User: A phenylalanine on a helix near the C-terminus stands out in this site. The target is a DUF433 domain-containing protein from the Bacteroidota/Chlorobiota group, and the binder is a 90-residue minibinder.

Target: MTARQSIQIDPEVLGGTPVFSGTRVAIQTLFDYLETSSLNDFLEGYPSVSREQAETVIELASKLLNTFSTEYEGVA

Starting binder: SKLMEFVKKYTPETASEEIIENFFKNDLGFSEDEVDAIFIYFKGAAESDSELYRKKFLKMLKKAGGSTEGGMAMFDFIIEWMKIEIKKNQ

The predicted pose of the binder on its target:
């Protein structure tokens, strides 16, 4: 399953908030959960989201965050 | 950084989708599928509550452990670009 297949936006679902495809579960809900809980806890609470969808999104998010995170430059 | 150089070279008003897409693919190393997913996220953020998404993205970016300056500049660029593109379709 590709990253593009794992997420969608639909104006009638949560006002167009990005969700896991085929669900009403916001992508951001996963990342809020991961601050204090596990992926397994998230999937248990939101069974409409498959492990494959969630893992794909986590992998892309990690790549994006690592890419957008740069080394500190200004060393005085 | 590559991110800061990009946002200095282009503006949200003048950048094309192709320019941004090629930057992600060729300079940042994302696949076309990954870029499509990233654009869906940014479009959703721009259409719903971009300030909330900015806050949450910044929080996550800080946890990655590097400087946030370039990443947030790029985030803000793409959000503004998306808002402009959305208005063109209204």
């Amino acid at each position: 399953m590709t990253a593009r297949q794992s997420i969608q936006i639909d104006p009638e679902v949560l006002g167009g908030t990005p969700v896991f495809s085929g669900t009403r579960v916001a992508i951001q809900t996963l990342f809020d959960y991961l601050e204090t809980s596990s992926l397994n806890d998230f999937l248990e609470g939101y069974p409409s989201v498959s492990r494959e969808q969630a893992e794909t999104v986590i992998e892309l998010a990690s790549k994006l965050l690592n890419t957008f995170s740069t080394e500190y430059e200004g060393v005085a | 950084s590559k991110l800061m150089e990009f946002v200095k070279k282009y503006t949200p008003e003048t950048a094309s989708e192709e320019i941004i897409e090629n930057f992600f693919k060729n300079d940042l190393g994302f696949s076309e599928d990954e870029v499509d997913a990233i654009f869906i996220y940014f479009k959703g953020a721009a259409e719903s509550d971009s300030e909330l998404y900015r806050k949450k993205f910044l929080k996550m970016l800080k946890k990655a452990g590097g400087s946030t300056e370039g990443g947030m500049a790029m985030f803000d660029f793409i959000i503004e670009w998306m808002k402009i593109e959305i208005k063109k379709n209204q």

How do they fit together?

Reply: All structures and binding effects here are computed predictions, not measurements. That phenylalanine, target Phe68, is surrounded by binder Leu3, Phe24, Phe57, Leu61 and Met74. The binder's third helix lies against the target's N-terminal stretch, from Thr2 to Ile9, and reaches its Leu60 and Lys63. The fourth helix covers target Phe31, Leu64 and Leu65 and forms salt bridges with target Asp32 and Glu35. Each new design is built on and compared with the best so far, the working design.

User: If we make F24L and E47A in the binder, do we lose affinity?

Reply: No, predicted affinity rises, and both edits enter the working design. Binder Leu24 gives up the phenylalanine's contact with target Phe68, while position 47 goes from grazing target Ile9 to grazing Gly15. These contacts do not explain the gain.

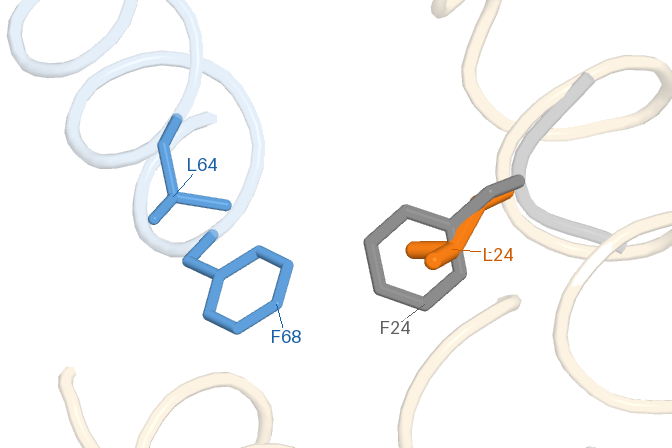
F24L near target Leu64 and Phe68, with the old side chain gray, the new one orange and target residues blue. These views use one predicted model apiece and draw its polar contacts as dashes; some don't hold up in repeat predictions, and the text doesn't count them.

User: Which way does binding move with L28H and S67L?

Reply: Sharply downward in the prediction, so neither is kept. Binder His28 still meets target Thr67, and position 67 trades faint contacts with target Phe68 and Ser69 for one with Glu71. Binder Glu34 and Phe57 lose their packing against target Lys63 and Leu64, respectively, suggesting a wider disturbance.

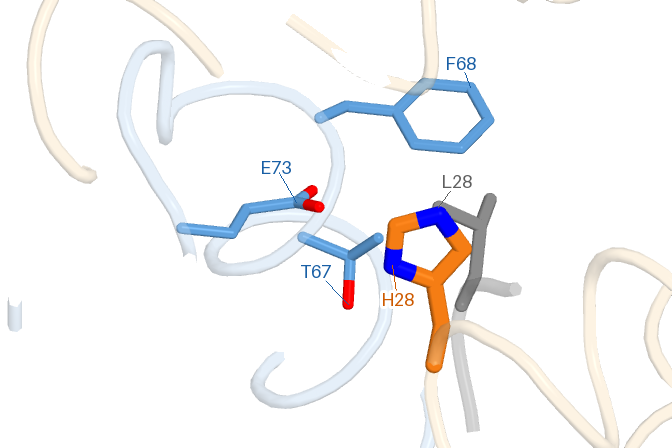
L28H beside target Thr67, Phe68 and Glu73.

User: Would you expect F57H and L61F to destabilise the complex?

Reply: Yes, the predicted loss is large. Binder Phe57 lies against target Leu64, Leu65 and Phe68, whereas the more polar histidine holds none of them. Binder Phe61 keeps target Leu65 and Phe68 but loses Ser69. Poorer cover for this hydrophobic patch is a plausible cause.

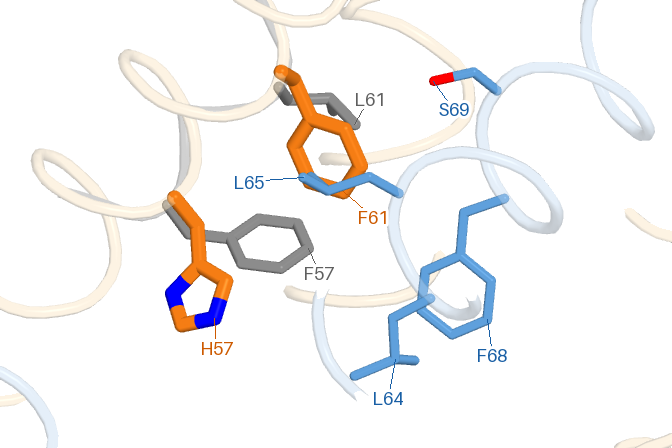
L61F and F57H with target Leu64, Leu65, Phe68 and Ser69.

User: Are E34K and D36Q neutral as far as binding goes?

Reply: Yes, predicted binding is about the same, and the working design stands. Binder Lys34 loses the salt bridge to target Lys63 but still rests against it and Leu60. Binder Gln36 meets target Arg4 as the aspartate does. Neither negative charge appears essential.

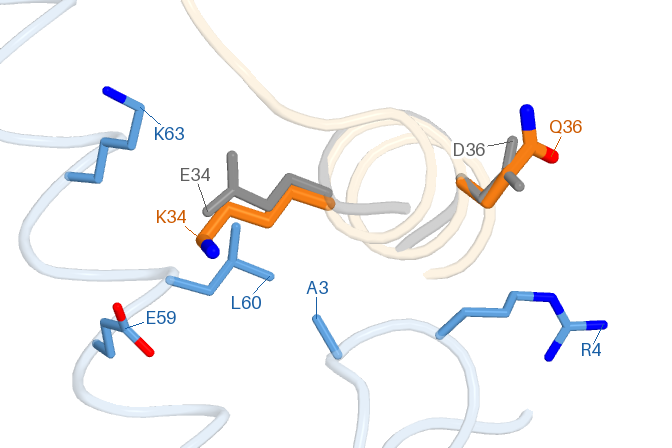
E34K and D36Q among target Ala3, Arg4, Glu59, Leu60 and Lys63.

User: Do Y53K and F57L cost us affinity?

Reply: Yes, computed affinity falls steeply. Binder Tyr53 hydrogen-bonds to target Thr17 and leans on Pro18, while lysine only brushes target Gln28. Binder Leu57 scarcely reaches target Leu65 and Phe68. Both rings seem to span gaps that their replacements fill poorly.

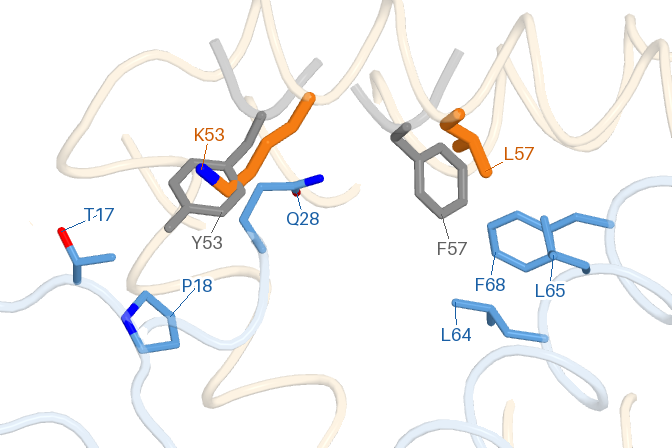
F57L and Y53K with target Thr17, Pro18, Gln28, Leu64, Leu65 and Phe68.

User: In which direction do F57V and K59H take binding?

Reply: Downward: predicted binding deteriorates. Binder Val57 makes no lasting contact with the target's hydrophobic patch, probably because it is too short. Binder His59 loses the salt bridge to target Glu35, although binder Lys63 forms one instead.

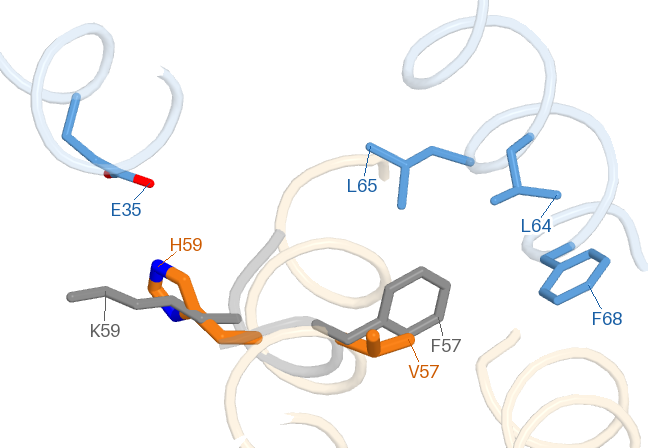
F57V and K59H with target Glu35, Leu64, Leu65 and Phe68.

User: Would S31D with F57L make the complex less stable?

Reply: Yes, it is predicted to be less stable. Binder position 31 has no steady target contact either way, and Leu57 again only skims target Leu65 and Phe68. Binder Asp33 also loses its hydrogen bonds to the target's N-terminus, so the damage may involve both regions.

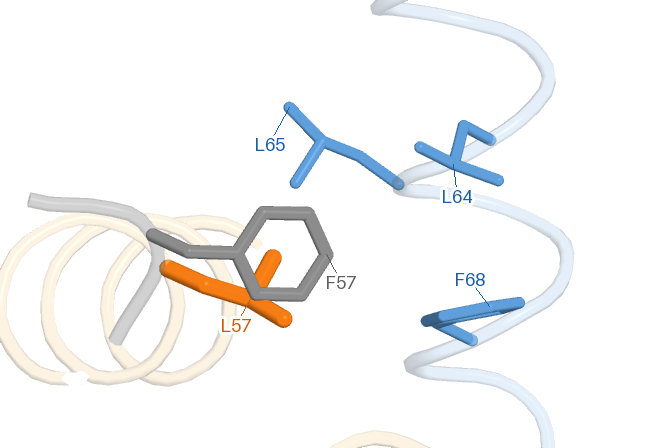
F57L facing target Leu64, Leu65 and Phe68.

User: Is F39M with A64E a neutral change?

Reply: No, it is predicted to help, and both edits are carried forward. Binder Glu64 keeps alanine's contact with target Leu65 and extends to Ser69, while neither residue at binder position 39 engages the target. The added reach may be responsible, but the edits are not tried separately.

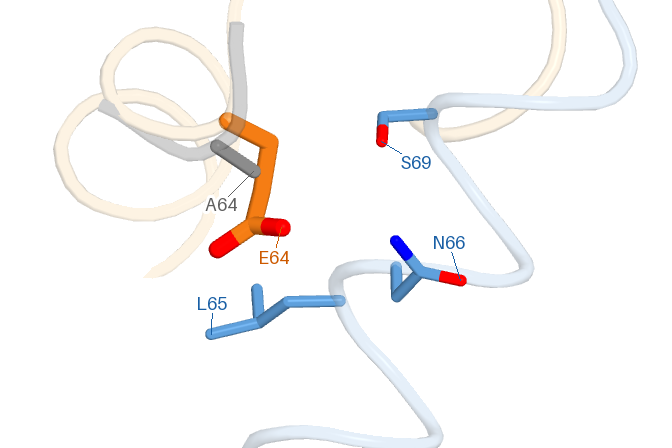
A64E beside target Leu65, Asn66 and Ser69.

User: If we make L52F and K59Y, does affinity drop?

Reply: No, modelled affinity improves, and both join the working design. Binder Phe52 settles against target Gln28, where leucine has no steady contact. Binder Tyr59 replaces a salt bridge to target Glu35 with a hydrogen bond and packing. The rings plausibly help by covering more of these polar side chains.

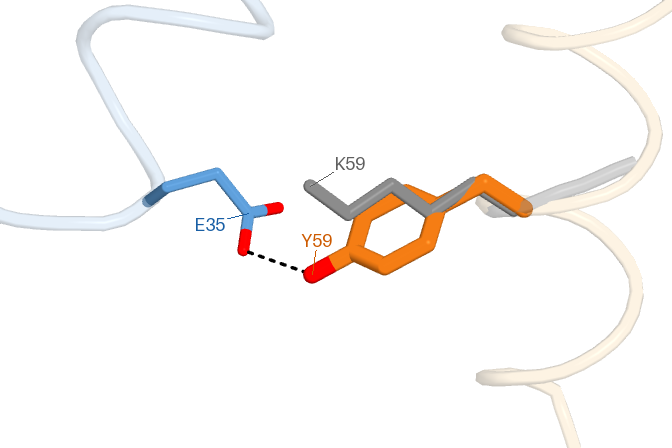
K59Y next to target Glu35.

User: Does binding go up or down with L3S and M4Y?

Reply: Neither, to any clear degree in the prediction, so they are not adopted. Binder Ser3 gives up target Phe68 but hydrogen-bonds to Glu71, and binder Tyr4 gains contact with target Glu73. Binder Leu24 now meets target Phe68, which may compensate.

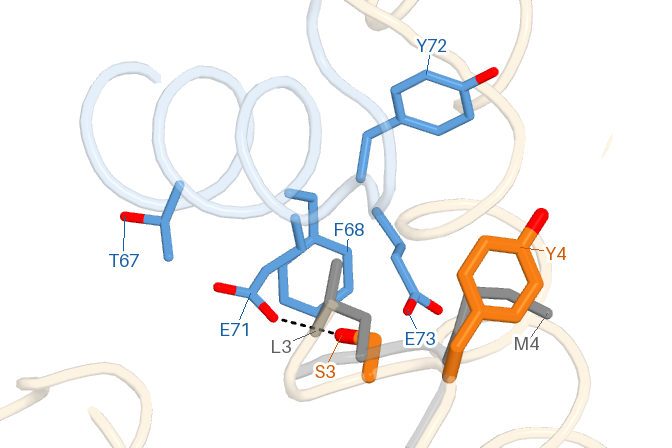
L3S and M4Y near target Thr67, Phe68, Glu71, Tyr72 and Glu73.

User: Should we expect A45Y and K63L to destabilise the complex?

Reply: Yes, severely, as modelled. Binder position 45 merely swaps a faint contact with target Pro18 for one with Gln28, and binder Leu63 cannot keep lysine's salt bridge to target Glu35. Binder Ser48 and Tyr53 lose their packing and hydrogen bond, respectively, with target Thr17, so the bulky tyrosine may displace its neighbours.

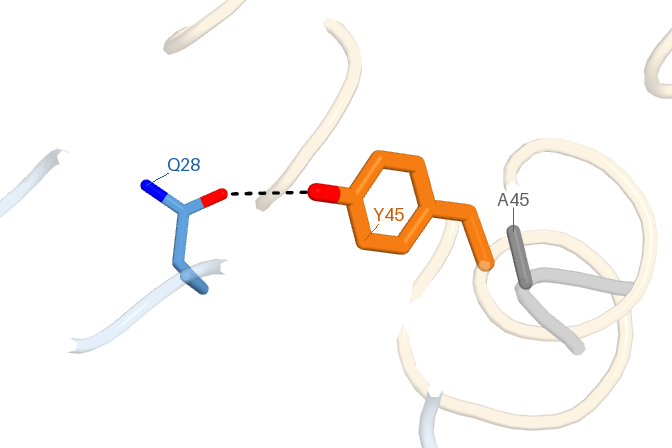
A45Y near target Gln28.

User: Are A37L and Y59I neutral for binding?

Reply: No, they are predicted to be very detrimental. Binder Leu37 reaches beyond target Ala3 to Ser6, Ile7 and Leu60, but binder Asp33 loses its hydrogen bonds to target Thr2, Ala3 and Arg4. Leucine may wedge that stretch away. Binder Ile59 also loses tyrosine's hold on target Glu35.

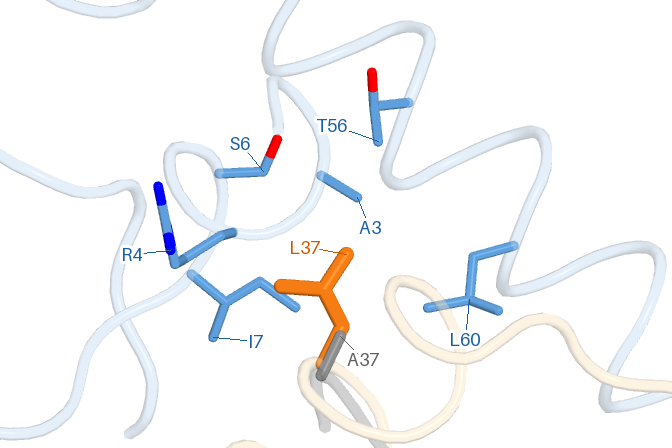
A37L among target Ala3, Arg4, Ser6, Ile7, Thr56 and Leu60.

User: Do we lose affinity with M60I and E64F?

Reply: Yes, expected affinity falls a long way. Both positions still touch target Leu65, but binder Ile60 loses target Phe31 and binder Phe64 loses target Ser69. Branched isoleucine may lack methionine's flexible reach. The bond from binder Tyr53 to target Thr17 also disappears.

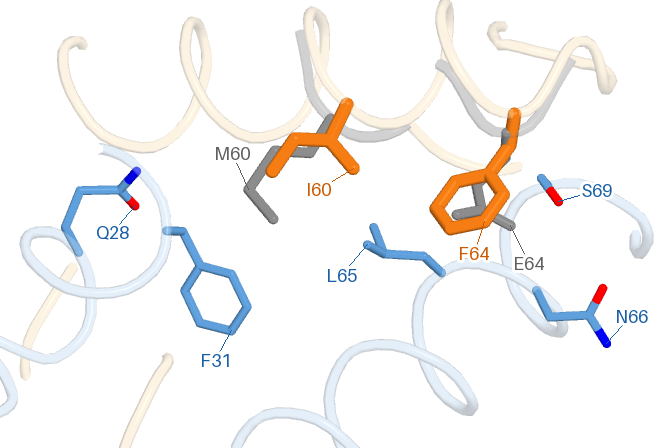
E64F and M60I with target Gln28, Phe31, Leu65, Asn66 and Ser69.

User: For A37L with Y59E, what is the direction of any change?

Reply: Predicted binding goes steeply down. Binder Leu37 again adds contacts while Asp33 loses its bond to target Thr2. Binder Glu59 replaces a hydrogen bond to target Glu35 with a nearby like charge, probably repelling it. Both A37L designs also remove binder Tyr59, so the blame cannot be divided.

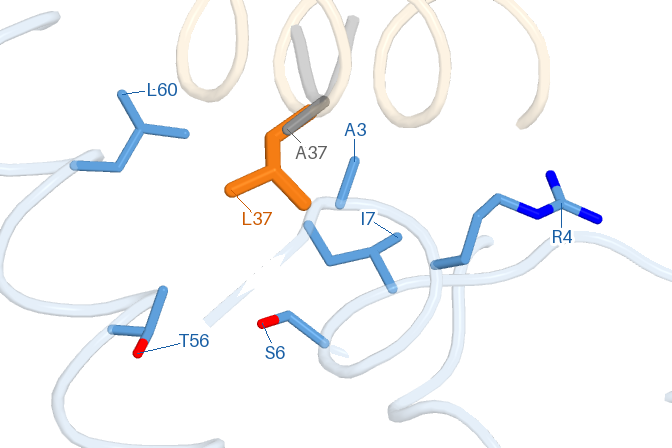
A37L with target Ala3, Arg4, Ser6, Ile7, Thr56 and Leu60.

User: Would L3M and I40L destabilise the complex?

Reply: No, computed stability is about the same, and the working design is unchanged. Binder Met3 keeps target Phe68 and Glu71, and binder Leu40 keeps target Arg4, Ile7, Gln8 and Ile9. Similar hydrophobic side chains seem to serve equally well here.

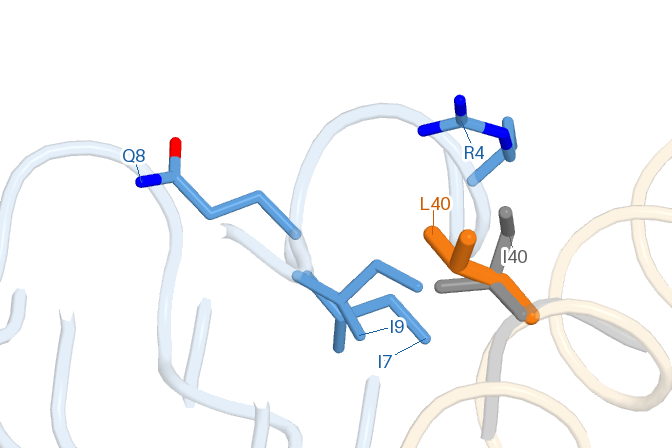
I40L against target Arg4, Ile7, Gln8 and Ile9.

User: Is the pair S67N and G70N neutral?

Reply: Yes, roughly neutral in the prediction, and it is not kept. Binder Asn67 loses serine's contact with target Tyr72 but retains the backbone hydrogen bond to target Ser69, which needs no side-chain atoms. Binder Asn70 adds only a glancing contact with target Glu71.

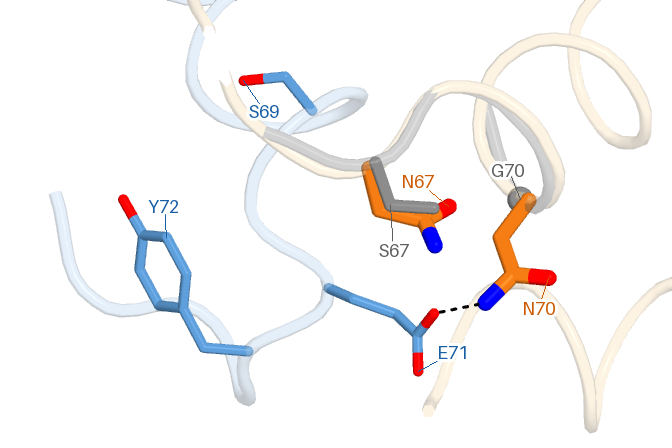
S67N and G70N near target Ser69, Glu71 and Tyr72.

User: If we make S48Q and Y59K, is affinity lost?

Reply: Yes, predicted affinity falls. Binder Gln48 leaves target Thr17 to touch Gly16 and bond to the Gly15 backbone, while binder Lys59 returns to a salt bridge with target Glu35. Binder Tyr53 loses target Thr17 and Pro18, which may outweigh the new bond.

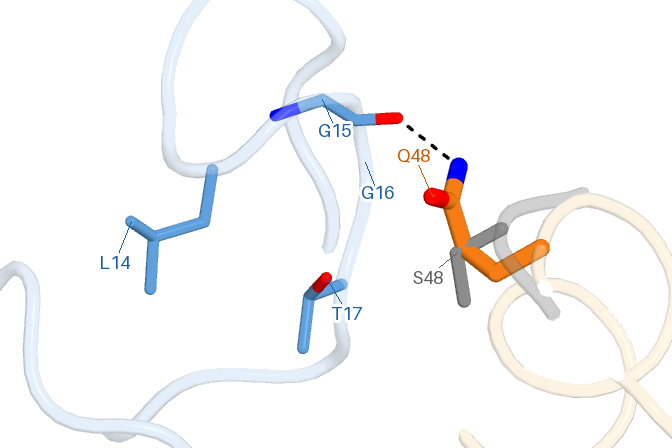
S48Q beside target Leu14, Gly15, Gly16 and Thr17.

User: Which way do G71H and M74L shift binding?

Reply: Far downward, as computed. Binder Leu74 loses methionine's contact with target Phe68, and position 71 shifts from grazing that ring to grazing target Leu64 and Leu65. Histidine may crowd a space that glycine leaves open. Farther away, binder Ser48 and Tyr53 lose their hold on target Thr17.

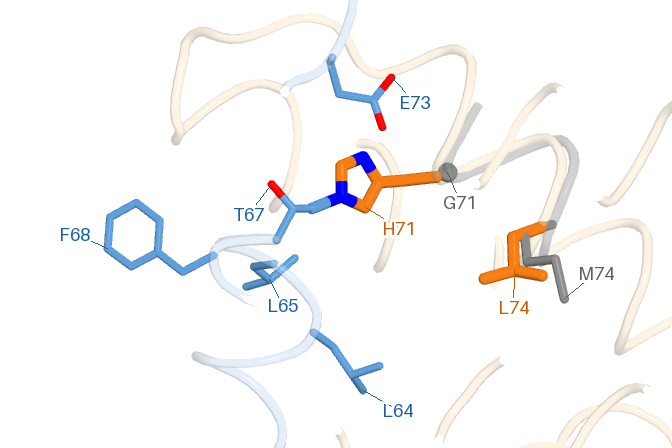
G71H and M74L with target Leu64, Leu65, Thr67, Phe68 and Glu73.

User: Would you expect D36W and E64H to weaken the complex?

Reply: Yes, the predicted weakening is large. Binder Trp36 keeps target Arg4 and adds Ile7, while binder His64 keeps target Leu65 but trades Ser69 for Asn66. Binder Asp33 gains a salt bridge to target Arg4 yet loses its bonds to Thr2 and Ala3, perhaps because tryptophan shifts that segment.

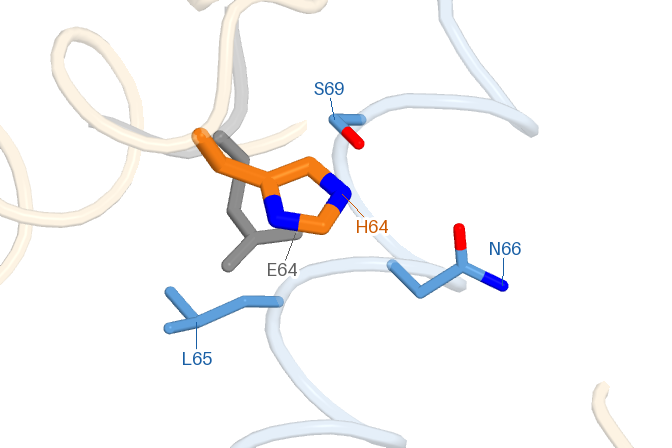
E64H beside target Leu65, Asn66 and Ser69.

User: Which design comes out best overall?

Reply: The one carrying F24L, F39M, E47A, L52F, K59Y and A64E. Its predicted binding is far better than the starting binder's, and its interface is modelled with confidence.

Final binder: SKLMEFVKKYTPETASEEIIENFLKNDLGFSEDEVDAIMIYFKGAAASDSEFYRKKFLYMLKKEGGSTEGGMAMFDFIIEWMKIEIKKNQ

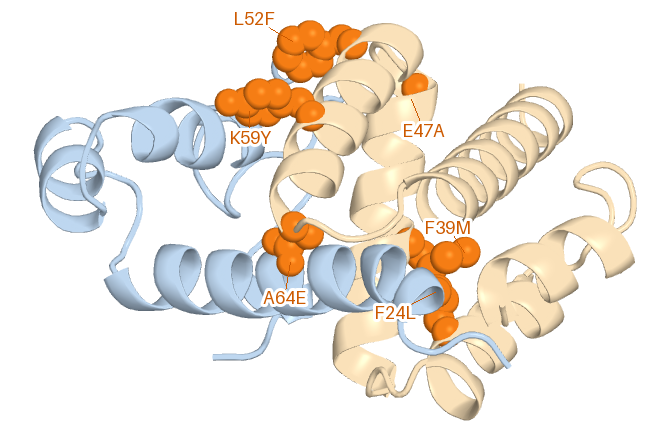
The whole final complex, with the target pale blue, the binder pale orange and side chains that differ from the start as orange spheres.

User: What does this target want from a binder?

Reply: Because the edits come in pairs, preferences at single positions are inferences. The predictions favor hydrophobic cover for target Phe31, Leu64, Leu65 and Phe68, supplied by binder Phe57, Leu61 and flexible methionines at 60 and 74, with the unedited Phe30 alongside. Every design replacing binder Phe57 fares worse.

Around that core, they favor binder rings against polar target residues: Phe52 on Gln28, and Tyr53 and Tyr59 hydrogen-bonding to Thr17 and Glu35. Binder Lys63 adds a salt bridge to target Glu35, and binder Glu64 reaches target Ser69. At the target's N-terminus, they favor intact hydrogen bonds from binder Asp33, a small residue at binder 37 and an aliphatic one at 40. Binder positions 3, 4, 34 and 70 appear more tolerant.

The predictions disfavor designs with a negative charge facing target Glu35, or with bulky residues at binder 36, 37, 45 or 71. Extra contacts there do not appear to repay the loss of the hydrogen bonds made by binder Asp33 or Tyr53.